# Designing a minibinder for 1,4-dihydroxy-2-naphthoyl-CoA hydrolase

The target is 1,4-dihydroxy-2-naphthoyl-CoA hydrolase from Gammaproteobacteria.

Target sequence: MSEILHPLKSEVTLVTSFQDADPMGVIYHGNYFRFFEEVRRIMMDKIEYNYHEMKDSGYMWPIIDTRVKYIKAIPFNHQITVSAKLTEWENRLRVDYEIHDANTGARMTRAHTMQVAVTIEEQEMCFASPKVFTDKIEHWHQFGCLPQSTEQQSNDHQSEQPQVPNTQQQVKHESV

Starting binder: SRDERKAVQIALYLRDRKEAAEEDAADGGNGWQSYSQLSLLLRLMGFKSEAEMLRFYDDVMRAIRAQ

Co-folded model of the target and the binder:
Amino acid sequence: MSEILHPLKSEVTLVTSFQDADPMGVIYHGNYFRFFEEVRRIMMDKIEYNYHEMKDSGYMWPIIDTRVKYIKAIPFNHQITVSAKLTEWENRLRVDYEIHDANTGARMTRAHTMQVAVTIEEQEMCFASPKVFTDKIEHWHQFGCLPQSTEQQSNDHQSEQPQVPNTQQQVKHESV
Amino acid sequence: SRDERKAVQIALYLRDRKEAAEEDAADGGNGWQSYSQLSLLLRLMGFKSEAEMLRFYDDVMRAIRAQ
Repeated sequence: MSEILHPLKSEVTLVTSFQDADPMGVIYHGNYFRFFEEVRRIMMDKIEYNYHEMKDSGYMWPIIDTRVKYIKAIPFNHQITVSAKLTEWENRLRVDYEIHDANTGARMTRAHTMQVAVTIEEQEMCFASPKVFTDKIEHWHQFGCLPQSTEQQSNDHQSEQPQVPNTQQQVKHESV
Repeated sequence: SRDERKAVQIALYLRDRKEAAEEDAADGGNGWQSYSQLSLLLRLMGFKSEAEMLRFYDDVMRAIRAQ
């Protein structure tokens, strides 16, 4: 019952900018969080539960902890792959990140962030993650897709294009 | 219960702190940077201090073990 068939994850390949570098030509340690934010946003968009949906559901999700290991400095103008994977969801939202050299595959960074749900109106911490979030995660872990909607039901007779099949393979996050 | 769910949150925090300390010791502190909003977490859980939080945790864990 806890086996995950479809991990929730994402990745992006990008070229680092001179504007993000320190005077030594390597990415300033504070600018790594922009990379983490981008891949986390892409990951959370897959389950349609990001900033807008979080707010609409009545929750904010402050970051309460962050750790980063700077294994290898990243030069500017360098191609990297940044990945995110959801590793905790039941009591808090934990995302694990890695940064790899896009050409050599070498791991350059490991990190994680921890978020907890806080009710917007009461400003109270949820000691268990809200069902609106955990239901989406549990569905994604089982099926690797969004739940069926009434919009999908009404459109079944109007589709002219083949549906892109959701694959059963465990390599789901390369398409970012 | 609410007290048990709160204790789970504290247990996760303590585990994370222990793992971070072990990683730092193994690496000599090299390359790791940590940022924790402990004061925010304490306030959100309703504690005035880390000591109060730990006392609460000990009490809940003792009650569970006695069952």

Every structure here, and every gain, loss or tie, is a computational estimate rather than a measurement.

## The first helix

What happens with serine in place of Val8 and lysine in place of Gln9, in the binder's first helix? Predicted binding is far weaker, with no reliable pose. Val8 only grazes target Asn91, whereas Gln9 hydrogen-bonds to the backbone of target Asn91 and Phe127 and rests against Met125 and Phe127. Losing that amide is the likelier cause, though neither substitution is tested alone.

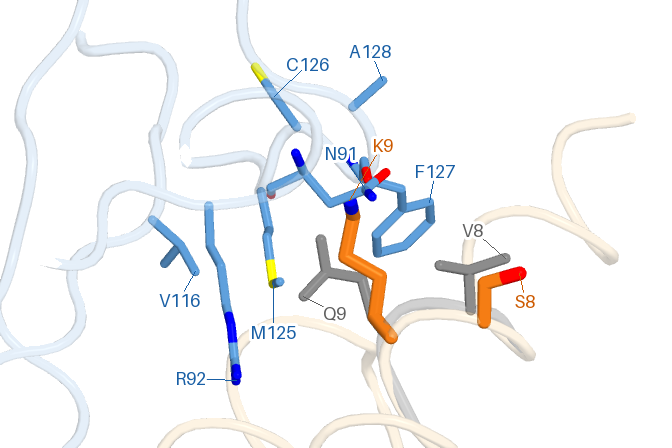
Binder Lys9 and Ser8, overlaid on the parent pose near target Asn91 and Phe127, with old side chains gray, new ones orange and target residues blue. Only one of the repeated predictions is pictured each time, with dashes for its possible hydrogen bonds; a bond that most other predictions lack is treated as absent in the text.

How does the binder fare with threonine in place of Arg15? Predicted affinity is essentially unchanged, and the parent sequence is kept. Arg15 forms a salt bridge with target Glu88 but also lies near the positive Arg92, so attraction and repulsion may roughly cancel. Threonine makes no lasting contact.

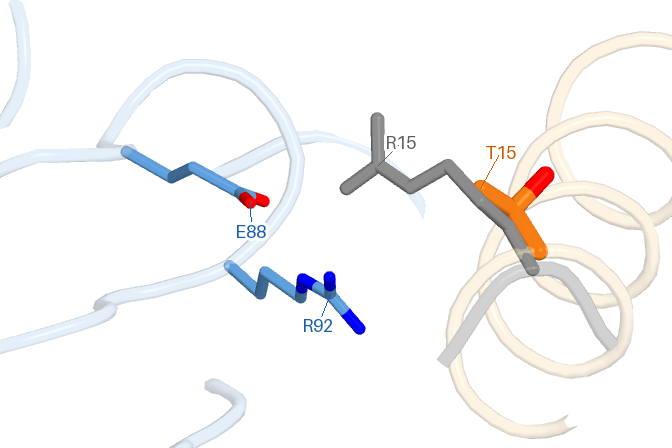
Threonine in place of binder Arg15, with target Glu88 and Arg92.

## The strand and the first helix

What follows from lysine in place of Arg5, in the first helix, and glutamate in place of Gln33, in the strand? The pair is predicted to destabilize the complex greatly, leaving its structure uncertain. Arg5 merely brushes target Phe127 and Ala128. Gln33 pairs its backbone with target Val68 and lies against Tyr70, where a negative charge may be unwelcome, but either substitution could be responsible.

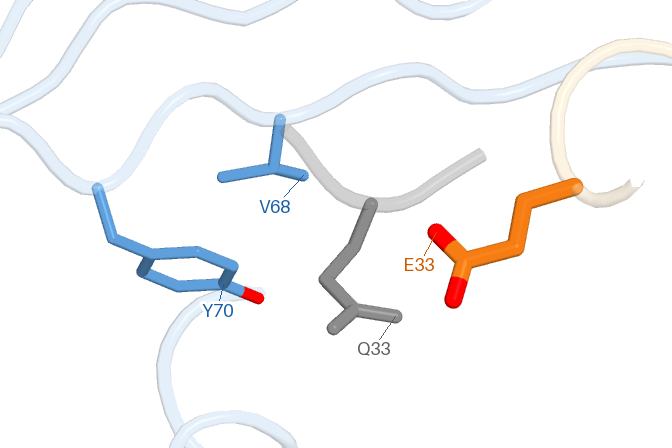
Binder Glu33, overlaid on the parent pose, with target Val68 and Tyr70.

What about tyrosine in place of Lys6 and glutamate in place of Ala20, both in the first helix? Predicted affinity is far lower, and no dependable pose emerges. Lys6 leans on target Phe127, and Ala20 on target Arg67. Glutamate might seem to suit an arginine, but binder Glu23 and Asp24 already pair with it. Crowding at either position is plausible.

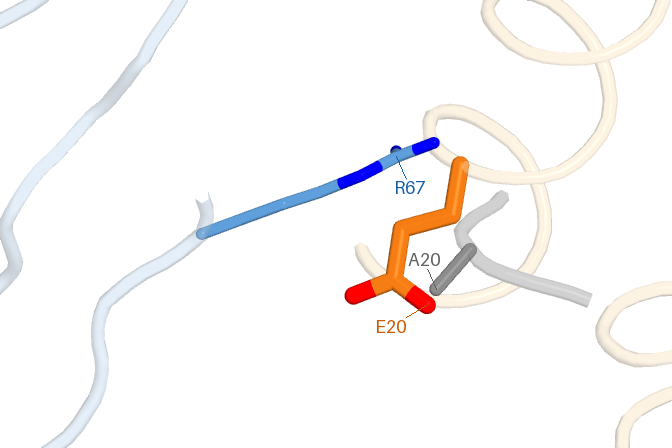
Glutamate in place of binder Ala20, with target Arg67.

What does the next trial give, with histidine in place of Lys6 and lysine in place of Gln9? Predicted binding is much weaker, without a trustworthy pose. Both original residues touch target Phe127. Lys9 has now fared poorly with two different partners, perhaps because lysine cannot reproduce glutamine's hydrogen bonding.

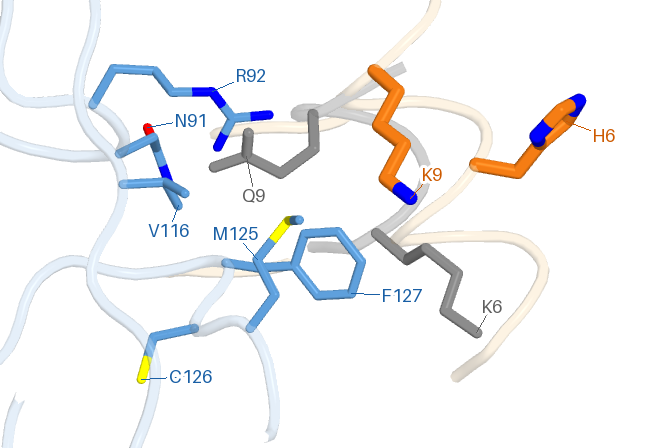
Binder Lys9 and His6, with target Asn91, Met125 and Phe127.

What is the effect of threonine in place of Ser34, in the strand? This lone substitution is predicted to destabilize the complex severely, and the pose becomes unreliable. Ser34 hydrogen-bonds to target Arg67. Threonine retains a hydroxyl, so its branch next to the backbone may be what fits badly.

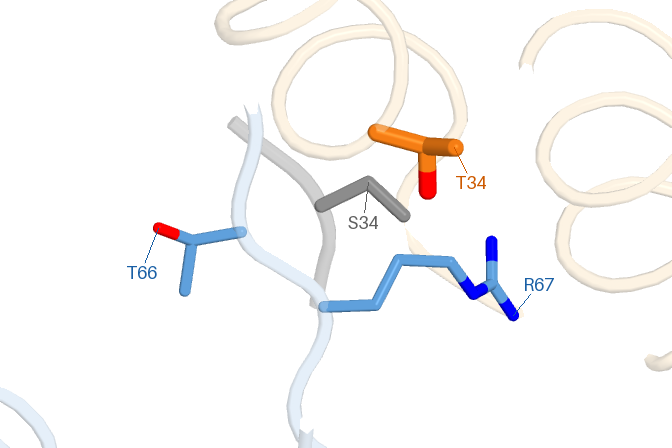
Binder Thr34, overlaid on the parent pose, with target Thr66 and Arg67.

## The helices and the loop before the strand

How does alanine in place of Leu40, in the second helix, turn out? Predicted affinity falls steeply, with no convincing pose. Leu40 hardly reaches target Pro62, so its contacts do not explain the loss. It may instead support the binder's own fold.

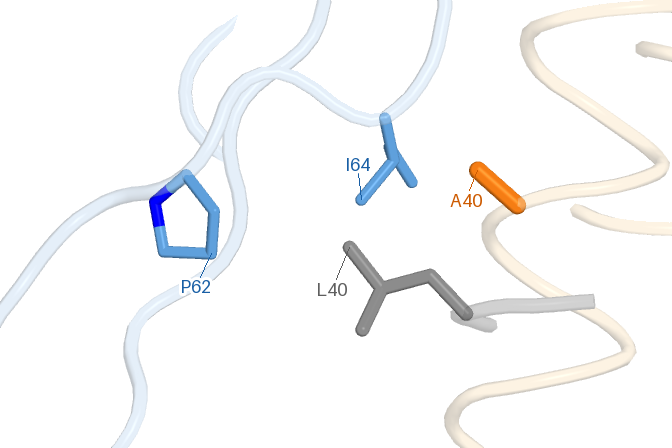
Binder Ala40, overlaid on the parent pose, with target Pro62 and Ile64.

Back in the first helix, what does tyrosine in place of Arg15 do? Predicted binding is far weaker, and the binder cannot be placed reliably. Threonine gives up the salt bridge to target Glu88 at no evident cost, so the trouble more likely lies in accommodating a rigid aromatic ring.

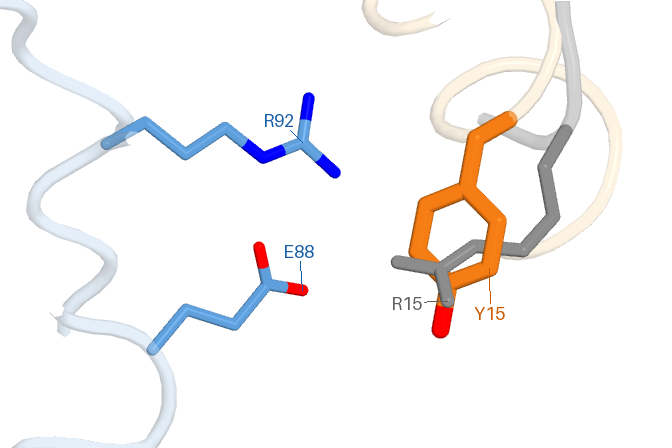
Tyrosine in place of binder Arg15, with target Glu88 and Arg92.

What comes of glycine in place of Asn30, in the loop, and lysine in place of Arg43, in the second helix? Predicted affinity is higher, and this variant becomes the parent sequence. Asn30 only skims target Lys69, and neither new residue keeps hold of the target. Elsewhere, binder Tyr35 settles against target Thr66, and binder Ser36 gains a hydrogen bond to target Asp65. Glycine may ease the turn into the strand, but the credit cannot be divided.

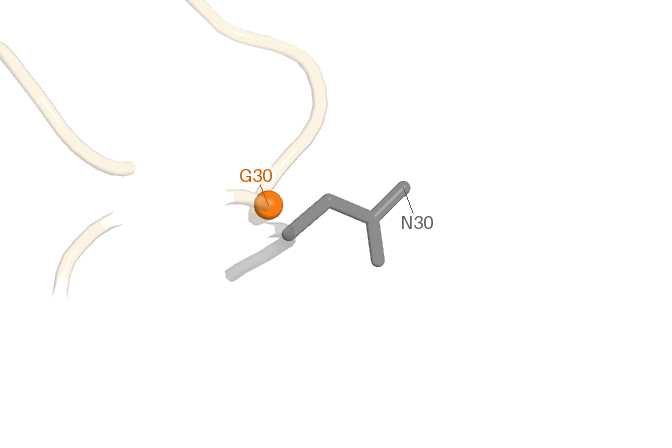
Glycine in place of binder Asn30, with no target residue close enough to draw.

## Aromatic and hydrophobic contacts

What happens with arginine in place of Lys6, in the first helix, and asparagine in place of Tyr35, in the strand? The complex is predicted to be greatly destabilized. Arg6 preserves the contact with target Phe127. Asn35 keeps the backbone bond to target Thr66 but loses tyrosine's packing against target Phe33 and Thr66 and its hydrogen bond to Tyr70. Binder Ser36 also releases target Asp65. The missing ring is the probable, though unisolated, cause.

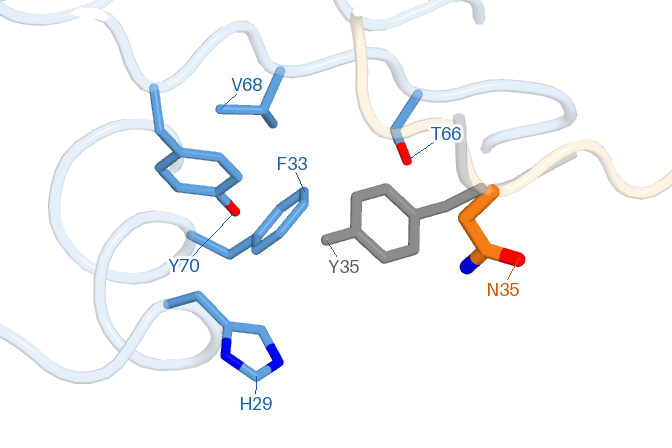
Asparagine in place of binder Tyr35, with target Phe33, Thr66 and Tyr70.

How does asparagine in place of Gln9 compare? Predicted binding is weaker. Asparagine still touches target Met125 and Phe127 and bonds to the Phe127 backbone, but the bond to Asn91 disappears. One carbon shorter, it seems unable to span both backbone sites.

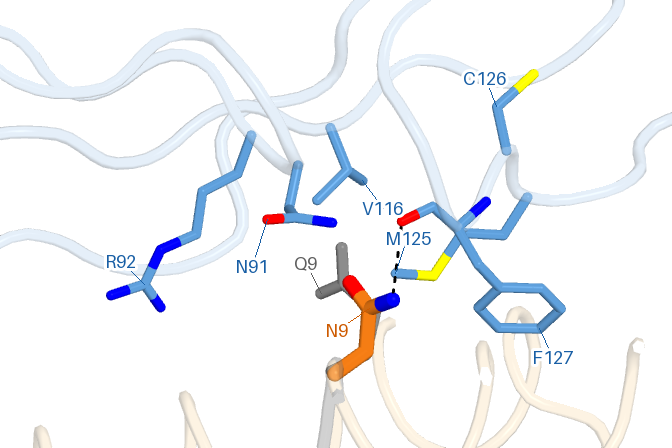
Asparagine in place of binder Gln9, with target Asn91, Met125 and Phe127.

What results from alanine in place of Val8, in the first helix, and glutamate in place of Leu44, in the second? Predicted affinity is much lower, with no credible pose. Val8 has little contact with the target, while Leu44 covers target Val118 and Met125. Putting a charge on that hydrophobic patch is the more likely problem.

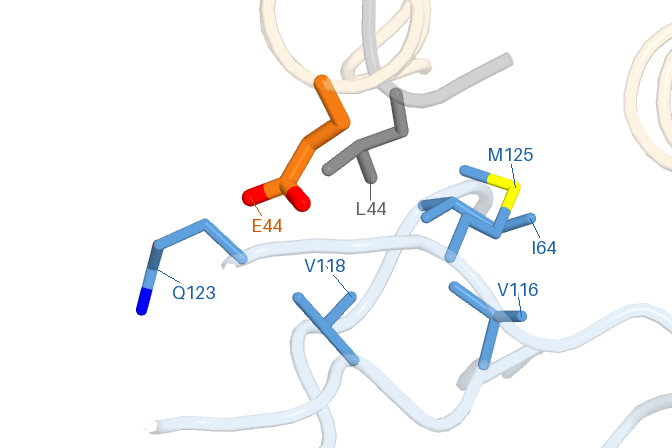
Glutamate in place of binder Leu44, with target Val118 and Met125.

## The strand and the approach to the second helix

What changes with serine in place of Gln33 and histidine in place of Ser34? Together they are predicted to destabilize the complex. Ser33 maintains the contacts with target Val68 and Tyr70. His34 rests against target Arg67 and hydrogen-bonds to Asp65 instead. Binder Tyr35 loses its packing against target Phe33 and Thr66, and binder Ser36 its bond to target Asp65. These losses apparently outweigh new contacts from binder Gln9 to target Arg92 and binder Met45 to target Phe127.

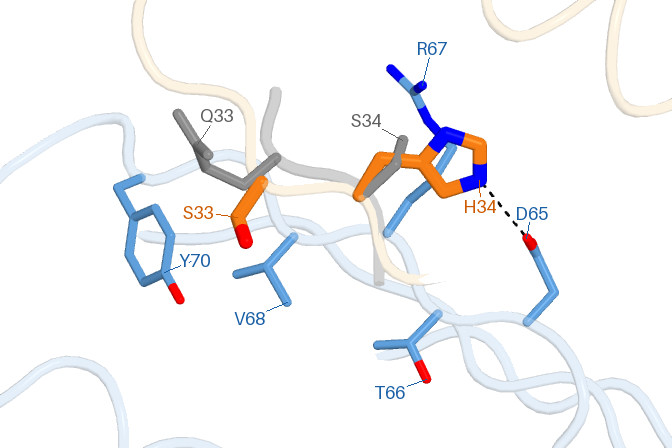
Binder Ser33 and His34, with target Asp65, Arg67, Val68 and Tyr70.

How does proline in place of Ser39, in the second helix, affect the design? Predicted binding is stronger, so the parent sequence now carries Pro39 alongside Gly30 and Lys43. Neither serine nor proline consistently touches the target, and binder Ser36 loses its bond to target Asp65, so contacts do not explain the gain. Proline often suits the opening turn of a helix and may stiffen it here.

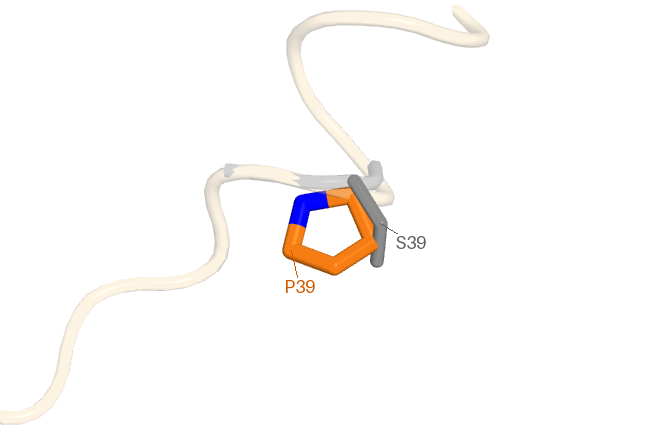
Proline in place of binder Ser39, with no target residue near enough to show.

What is the outcome of leucine in place of Trp32, in the strand? Predicted affinity drops sharply. Tryptophan spreads across target Arg67, Val68, Lys69 and Arg110, whereas leucine reaches only Arg67 and Lys69. Binder Tyr35 also loses contacts with target Thr66, Val68 and Tyr70. New polar contacts, including a salt bridge from binder Glu23 to target Arg110, seem not to make up for the broad ring.

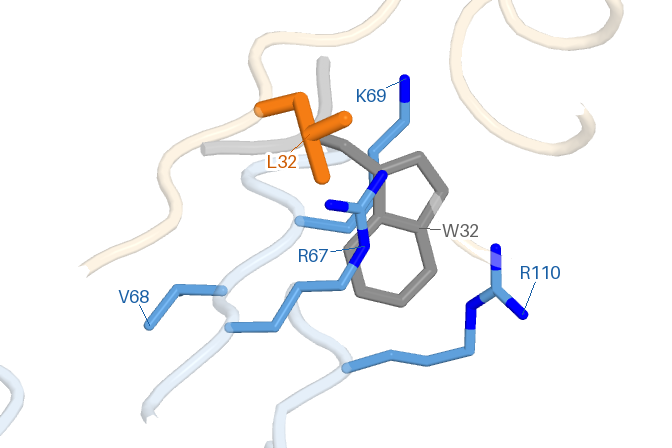
Leucine in place of binder Trp32, with target Arg67, Val68, Lys69 and Arg110.

What follows from leucine in place of Arg2, in the first helix, and phenylalanine in place of Gln37, just after the strand? Predicted binding is far weaker. Leu2 still touches target Phe127, and Phe37 keeps the contacts with target Ile64 while adding Ile63. However, binder Tyr35 loses contacts with target Thr66, Val68 and Tyr70, and binder Asp16 approaches the similarly charged target Asp65. Phenylalanine may shift the strand, though its effect is not isolated.

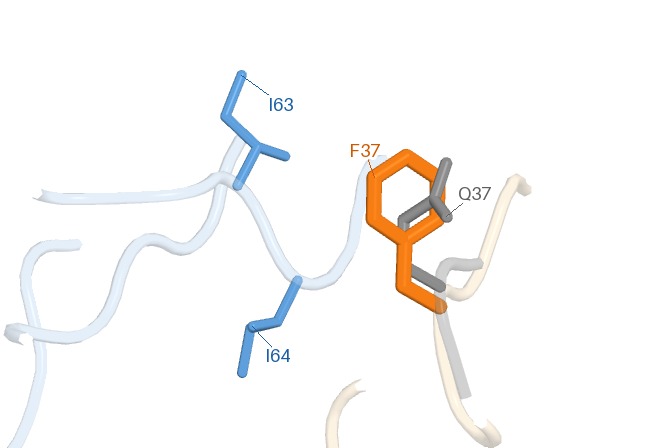
Phenylalanine in place of binder Gln37, with target Ile63 and Ile64.

## What this target asks of a binder

The best design carries Gly30, Pro39 and Lys43. Its modelled interface is confident, and its predicted binding is far stronger than the starting binder's.

Final binder: SRDERKAVQIALYLRDRKEAAEEDAADGGGGWQSYSQLPLLLKLMGFKSEAEMLRFYDDVMRAIRAQ

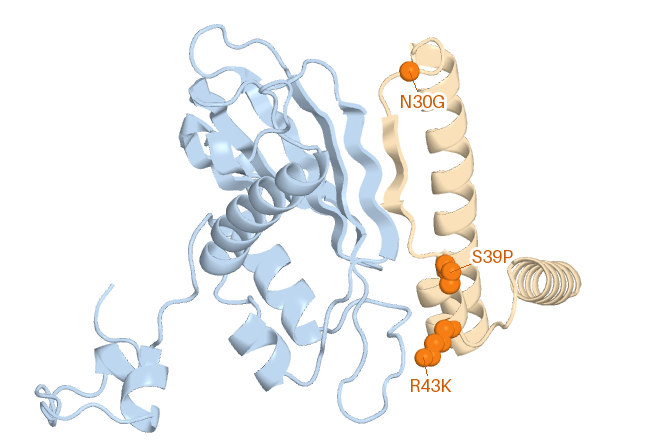
The final complex, with the target pale blue, the binder pale orange and the side chains that differ from the start as orange spheres.

The predictions favor a binder strand that pairs with the target backbone from Ile64 to Tyr70, carrying a broad aromatic Trp32, a small Ser34 and a Tyr35 that both packs and hydrogen-bonds. In the first helix, they favor Gln9, long enough to bridge target Asn91 and Phe127. Binder Asp16, Glu23, Asp24 and Asp27 complement target Arg92, Arg67 and Lys69, although no trial varies them. In the second helix, hydrophobic Leu41, Leu44 and Met45 cover target Ile64, Val118 and Met125.

The predicted gains come from positions without lasting target contact, probably by shaping the binder itself. The predictions argue against shortening Gln9, Trp32 or Leu40, and against tyrosine at position 15 or threonine at 34. Less certainly, because these come with other substitutions, they also disfavor a charge at binder position 9 or 44 and changes that loosen Tyr35's hold on the target.